Substitutions in a minibinder against an Algoriphagus toxin

The target is a toxin from Algoriphagus, or possibly one domain of it. The site is a largely helical surface bordered by a strand.

Target sequence: MASYRLSVKAEEDLTEIYTYGILQFGYSQAGRYTAGLEETLLNLAQFLYLGKESNFLYRGLREFIYKSHLIFYLIEEEGILIVRILHQSRDYKNFI

Starting binder, 87 residues: DDDDDIEDEFDSLSPRLRRAIRSLQALLAEARRNGNPDLPAEVADRFKKLFRFGERDGFRYLWLALRMLARRERRRRRDDDDDDDDF

Predicted structure:
């Protein structure tokens, strides 16, 4: 079964996403946002090339937009590695 | 009902995983009440435990934890929750 795994930094990114969402919008909206985020990660693991190439940032890197965030991932032999999940307002070259 | 599904799912978890979820929930509830700016560090530690104990199911257990908190808050607030979708 195709699957995803989170890098250490991506785990930290996710923590910031749901904690910000809880503080700003409450548990229900944060829950719906993170559930949709996981669904997107599962889709990327199944359809590996959905994200566009970002080789200029790192060789093999792909990015995909989910709502207000960009998902950066690498394709692995048995799925994908989620490298970062960053808010669209950020300057990505400083965080990758 | 949704409430019955949530309780069944939580009750089916190992004692270790249930404790991890409750610990995370307590930190999130405290931070929401107090607006604690240091929340991410302590929450990150509890979150890592949830993913370590749940492995591939870490998001499922986070989603469960948030649904339980949302239900608790709904029962407390009933008529005030008209949230904006702009995350």
């Amino acid at each position: 079964m195709a699957s995803y795994r989170l890098s250490v930094k991506a785990e930290e990114d996710l923590t910031e996403i749901y904690t910000y969402g809880i503080l700003q919008f409450g548990y229900s909206q944060a829950g719906r946002y993170t559930a949709g985020l996981e669904e997107t990660l599962l889709n990327l693991a199944q359809f590996l090339y959905l994200g566009k190439e970002s080789n200029f940032l790192y060789r093999g890197l792909r990015e995909f937009i989910y709502k207000s965030h960009l998902i950066f991932y690498l394709i692995e032999e048995e799925g994908i590695l989620i490298v970062r999940i960053l808010h669209q307002s950020r300057d990505y070259k400083n965080f990758i | 009902d949704d409430d019955d599904d949530i309780e069944d799912e939580f009750d089916s978890l190992s004692p270790r995983l249930r404790r991890a979820i409750r610990s995370l929930q307590a930190l999130l509830a405290e931070a929401r009440r107090n607006g604690n700016p240091d929340l991410p560090a302590e929450v990150a530690d509890r979150f890592k435990k949830l993913f370590r104990f749940g492995e591939r199911d870490g998001f499922r257990y986070l989603w469960l934890a948030l649904r339980m908190l949302a239900r608790r808050e709904r029962r407390r607030r009933r008529d005030d929750d008209d949230d904006d979708d702009d995350f």

All structures and binding outcomes here are computed predictions, and none comes from an experiment. Each trial makes substitutions in the parent, the best binder so far, and they carry forward only where stated.

Trial 1. What follows from changing leucine 28 to valine in helix 2 and aspartate 86 to phenylalanine in helix 4?

Prediction: The modelled interaction gets weaker. The parent's Leu28 rests against target Ile22, which shorter valine may struggle to reach. The variant cannot be placed reliably, so either substitution could be responsible.

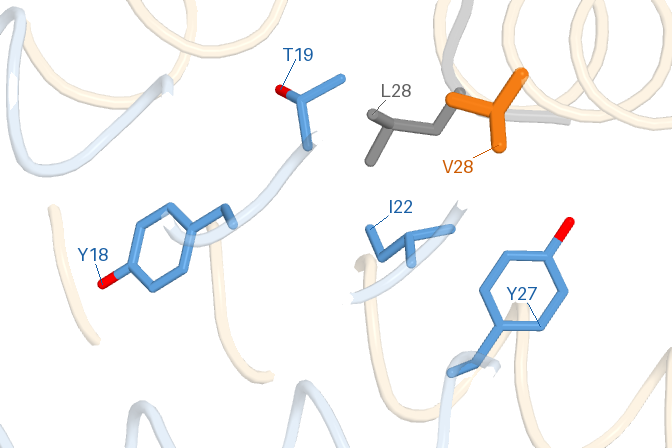
Leucine 28 (gray) to valine (orange), with target Tyr18, Thr19, Ile22 and Tyr27 in blue. In every panel, a dashed line is a polar contact in that particular model; a bond that most other predictions lack is treated as absent in the text.

Trial 2. What about phenylalanine 59 to methionine and aspartate 84 to methionine, both in helix 4?

Prediction: The pair is predicted to be harmful. Binder Phe59 touches target Tyr4, Leu14, Glu38 and Leu41, while Asp84 has no regular partner. Flexible methionine may replace the ring poorly, though its placement is uncertain.

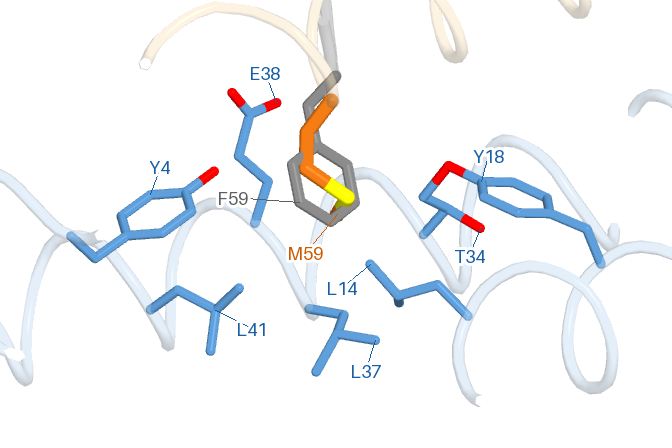
Phenylalanine 59 to methionine, with target Tyr4, Leu14, Glu38 and Leu41.

Trial 3. How do alanine 44 to lysine in helix 3 and aspartate 86 to glutamate fare?

Prediction: Predicted affinity is higher. Ala44 only grazes target Thr15, whereas lysine lies against it and forms a salt bridge with target Glu16. Binder position 86 makes only light contact either way, so the charge pair is a plausible but unproven cause. Both substitutions carry forward.

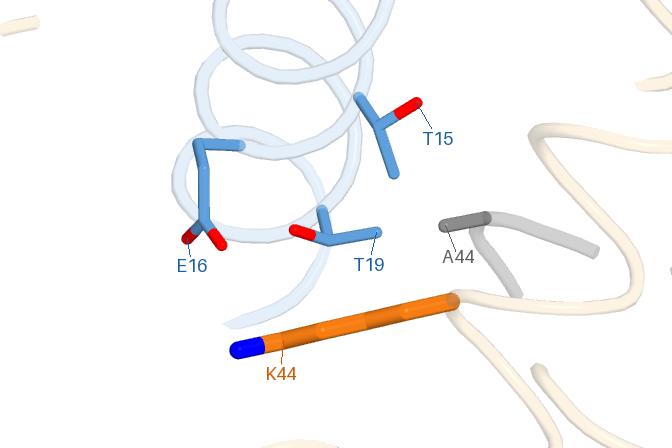
Alanine 44 to lysine, with target Thr15, Glu16 and Thr19.

Trial 4. What does phenylalanine 51 to tryptophan do in helix 3?

Prediction: The modelled interaction gets much stronger. Phenylalanine touches target Leu6 and Leu14. Tryptophan spans target Glu11, Leu14 and Tyr18 and hydrogen-bonds to Thr15. Its larger ring system, with an NH donor, probably suits this partly polar patch. Trp51 joins the parent.

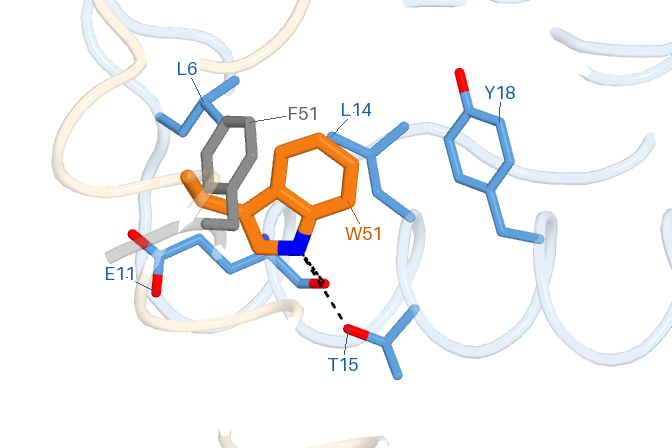
Phenylalanine 51 to tryptophan, with target Glu11, Leu14, Thr15 and Tyr18.

Trial 5. What comes of tryptophan 51 to phenylalanine with phenylalanine 87 to methionine at the binder's end?

Prediction: Predicted affinity is much lower. Position 51 loses its hydrogen bond to target Thr15, and Met87 leaves the patch around target Phe25 and Tyr33 that Phe87 covers. Given trial 4, the reversal could explain much of the loss.

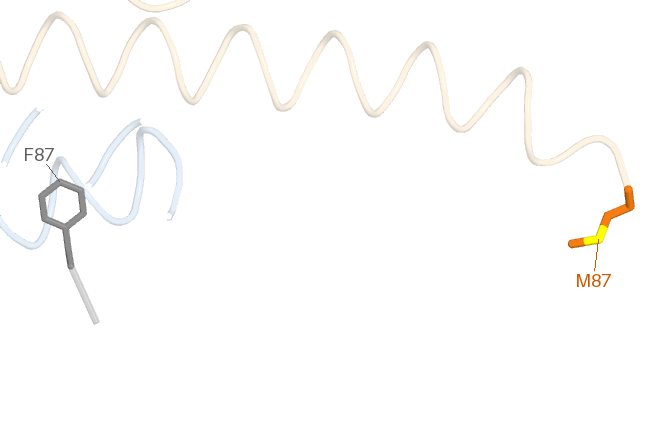
Phenylalanine 87 to methionine, with the parent laid onto the new pose.

Trial 6. How does helix 4 respond to glutamate 73 to arginine and aspartate 85 to arginine?

Prediction: These charge reversals are predicted to be very harmful. In the parent, Glu73 lies against target Tyr27 and Asp85 makes a backbone hydrogen bond with target Ser68. No dependable pose emerges to explain the loss.

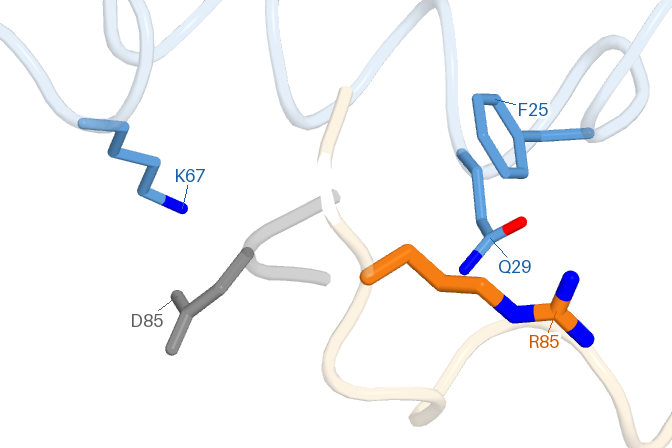
Aspartate 85 to arginine, with target Phe25, Gln29 and Lys67.

Trial 7. What about tryptophan 63 to arginine in helix 4 and phenylalanine 87 to tryptophan?

Prediction: Predicted affinity is lower. Trp63 covers target Gly31, Thr34 and Ala35, whose small size leaves room for a flat ring. Arginine keeps only Ala35 and adds a salt bridge to target Glu38. Binder Trp87 makes no lasting contact, so lost packing at either position may matter.

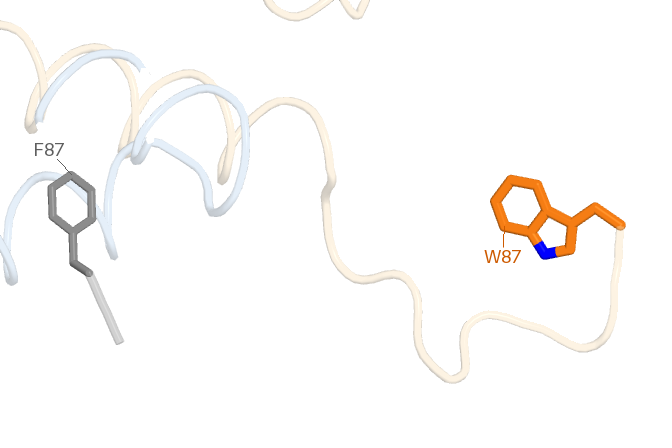
Phenylalanine 87 to tryptophan, with the parent laid onto the new pose.

Trial 8. What follows from phenylalanine 47 to tyrosine in helix 3 and phenylalanine 59 to asparagine?

Prediction: The modelled interaction gets much weaker. The parent's Phe47 meets target Thr15 and Tyr18, and its Phe59 sits among several target leucines. Small, polar asparagine probably suits that greasy patch poorly, but the variant's pose is unresolved and tyrosine may contribute.

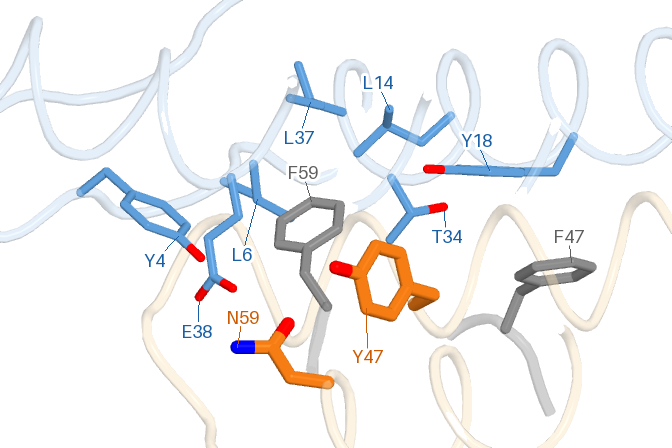
Phenylalanine 59 to asparagine and phenylalanine 47 to tyrosine, laid onto the parent's pose, with target Tyr4, Leu14 and Tyr18.

Trial 9. How does helix 4 respond to glutamate 55 to proline and alanine 70 to threonine?

Prediction: The pair is predicted to be helpful. Glu55 has no stable partner, whereas proline's nonpolar ring rests on Tyr4 and Leu6 of the target's strand. Ala70 touches target Tyr27 and Ser28, while threonine keeps Ser28 and hydrogen-bonds to its backbone. Either gain could matter, and both substitutions carry forward.

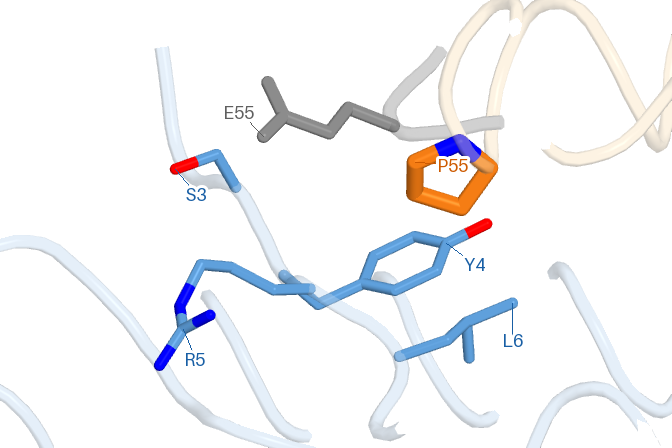
Glutamate 55 to proline, with target Tyr4, Arg5 and Leu6.

Trial 10. What do phenylalanine 47 to leucine and tryptophan 63 to arginine do together?

Prediction: The modelled interaction gets weaker. Leucine keeps target Tyr18 and Thr19 but loses Thr15. Arginine again trades target Gly31 for a salt bridge to Glu38, which apparently cannot offset the lost packing.

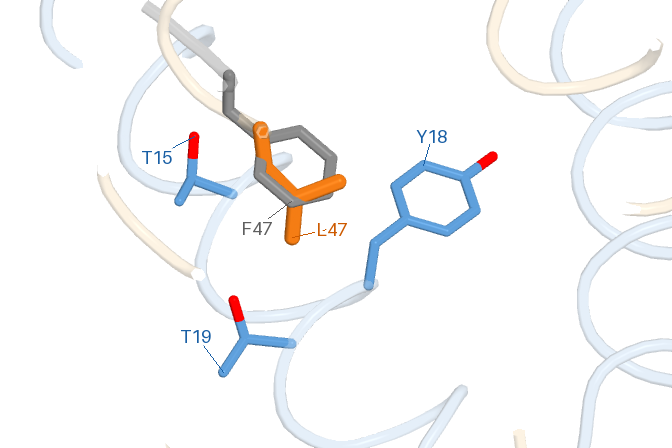
Phenylalanine 47 to leucine, with target Thr15, Tyr18 and Thr19.

Trial 11. How do leucine 28 to alanine and arginine 32 to lysine fare in helix 2?

Prediction: Predicted affinity is far lower. Both parent residues touch target Ile22, and Arg32 also hydrogen-bonds to its backbone and meets target Tyr27. Shorter side chains may forfeit these contacts, though the variant's geometry is too uncertain to tell.

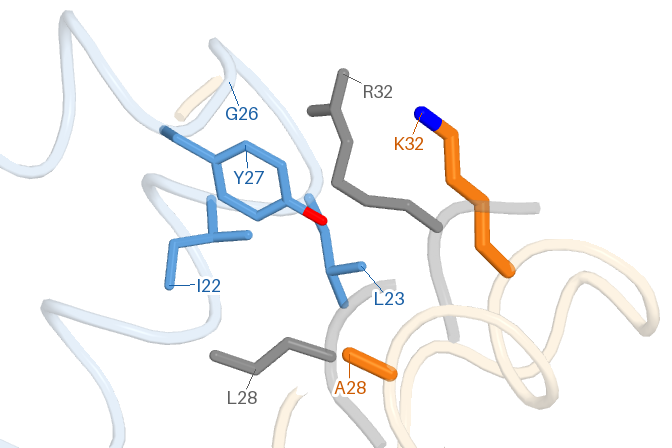
Arginine 32 to lysine and leucine 28 to alanine, laid onto the parent's pose, with target Ile22 and Tyr27.

Trial 12. What comes of phenylalanine 47 to threonine and tryptophan 63 to serine?

Prediction: This pair is predicted to be very harmful. Threonine gains a hydrogen bond to target Tyr18 but loses Thr19, and serine gives up target Gly31 and Ala35. Binder Trp51 also loses its hydrogen bond. Small polar groups seem unable to replace the two rings.

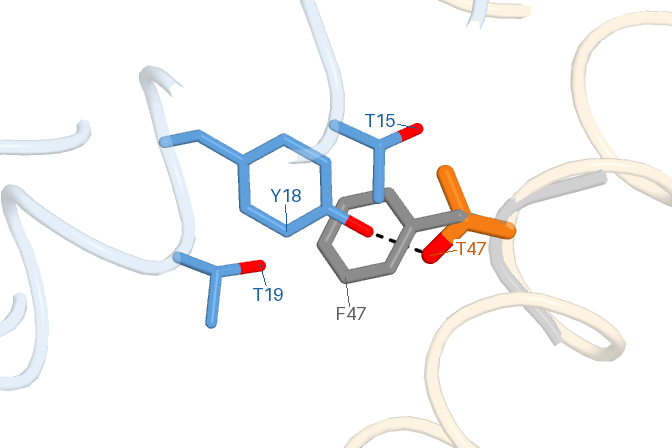
Phenylalanine 47 to threonine, with target Thr15, Tyr18 and Thr19.

Trial 13. What about tryptophan 51 to tyrosine with glutamate 73 to arginine?

Prediction: The modelled interaction gets far weaker. Tyrosine may not reproduce tryptophan's hydrogen bond to target Thr15. However, binder Arg73 also appears in trial 6, and neither variant has a trustworthy pose, so the cause stays open.

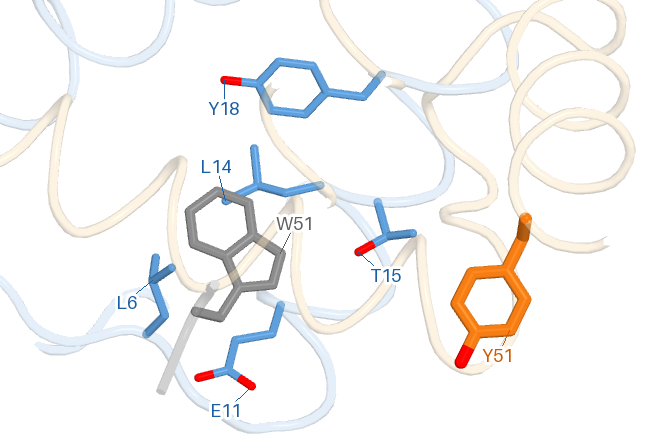
Tryptophan 51 to tyrosine, laid onto the parent's pose, with target Leu14, Thr15 and Tyr18.

Trial 14. What happens when phenylalanine 47 to leucine accompanies arginine 74 to leucine in helix 4?

Prediction: Predicted affinity is much lower. Leu47 retains only target Thr15, losing Tyr18 and Thr19, while binder position 74 loses a glancing contact with target Ser28. The first loss looks more important.

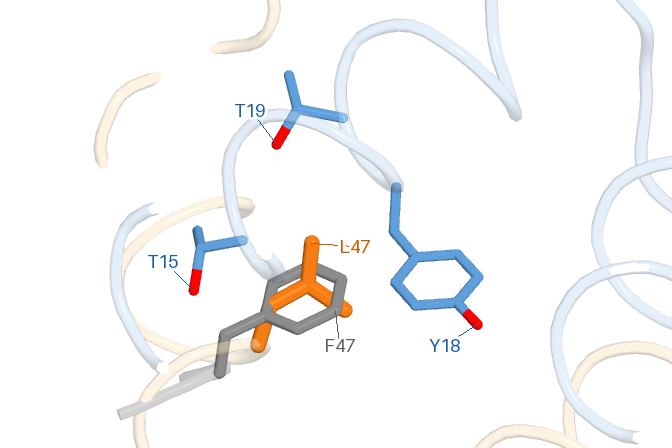
Phenylalanine 47 to leucine, with target Thr15, Tyr18 and Thr19.

Trial 15. What does phenylalanine 47 to leucine do alone?

Prediction: It is predicted to be very harmful. Leucine again reaches only target Thr15, suggesting that hydrophobicity without the ring's breadth is insufficient. The milder loss in trial 10 may reflect leucine's different contacts there.

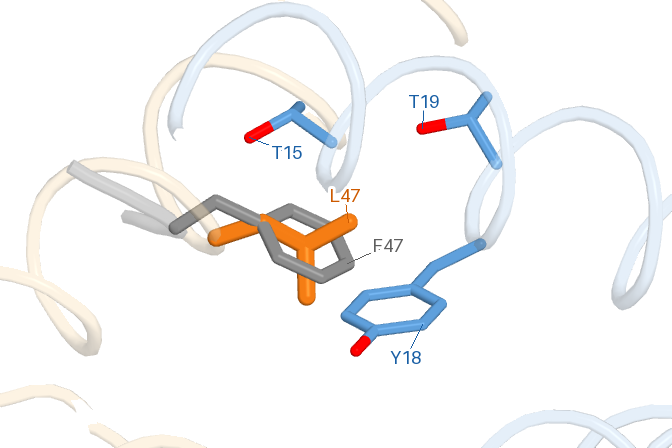
Phenylalanine 47 to leucine, beside target Thr15, Tyr18 and Thr19.

Trial 16. How does phenylalanine 47 to histidine fare?

Prediction: The modelled interaction gets much weaker. Histidine hydrogen-bonds to target Tyr18 but loses Thr15 and Thr19, and binder Trp51 and Phe59 both lose touch with that tyrosine. A smaller, polar ring appears to unsettle neighbouring packing.

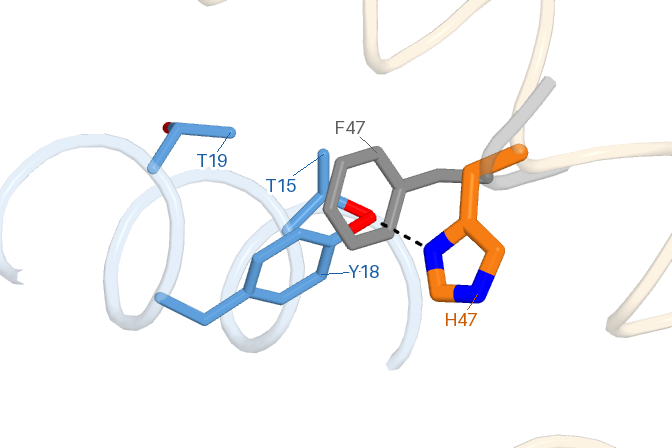
Phenylalanine 47 to histidine, with target Thr15, Tyr18 and Thr19.

Trial 17. What follows from phenylalanine 47 to histidine with proline 55 to glutamate?

Prediction: Predicted affinity is far lower. Histidine behaves as before, Glu55 gives up target Tyr4 and Leu6, and the binder shifts. Histidine alone already causes a large predicted loss, so glutamate's share is unclear.

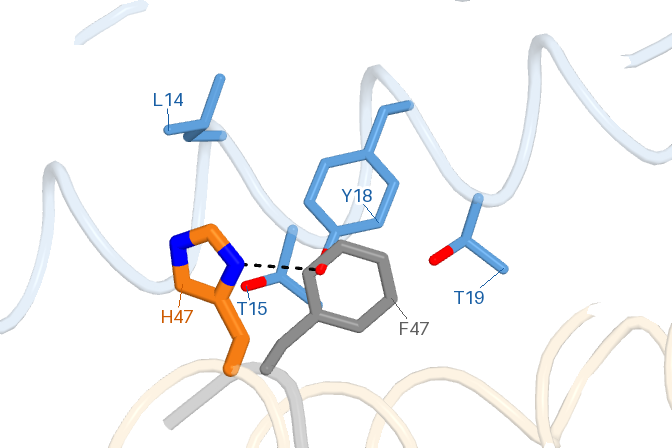
Phenylalanine 47 to histidine, with target Leu14, Thr15, Tyr18 and Thr19.

The best design is that of trial 9, carrying Lys44, Trp51, Pro55, Thr70 and Glu86. Its interface is modelled with confidence, and its predicted affinity is much higher than the starting binder's.

Final sequence: DDDDDIEDEFDSLSPRLRRAIRSLQALLAEARRNGNPDLPAEVKDRFKKLWRFGPRDGFRYLWLALRMLTRRERRRRRDDDDDDDEF

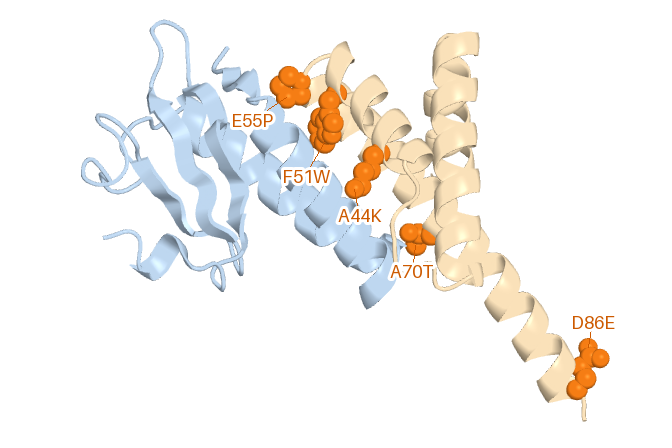
The final complex, with the target pale blue, the binder pale orange and the substituted side chains as orange spheres.

The predictions favor an aromatic cluster around target Leu14, Thr15 and Tyr18. Single substitutions support binder Phe47 for broad nonpolar packing and Trp51 for packing plus a hydrogen bond. Paired substitutions give less certain support to binder Phe59 among the target's leucines, Trp63 over target Gly31 and Ala35, Leu28 and Arg32 at target Ile22, Pro55 against the strand, and Thr70 at target Ser28. Binder Lys44 arrives in a favorable pair, though its salt bridge does not persist in the final model.

The predictions argue against smaller or more polar replacements for these aromatic residues, even ones offering a new hydrogen bond or salt bridge, and more tentatively against arginine at binder position 73.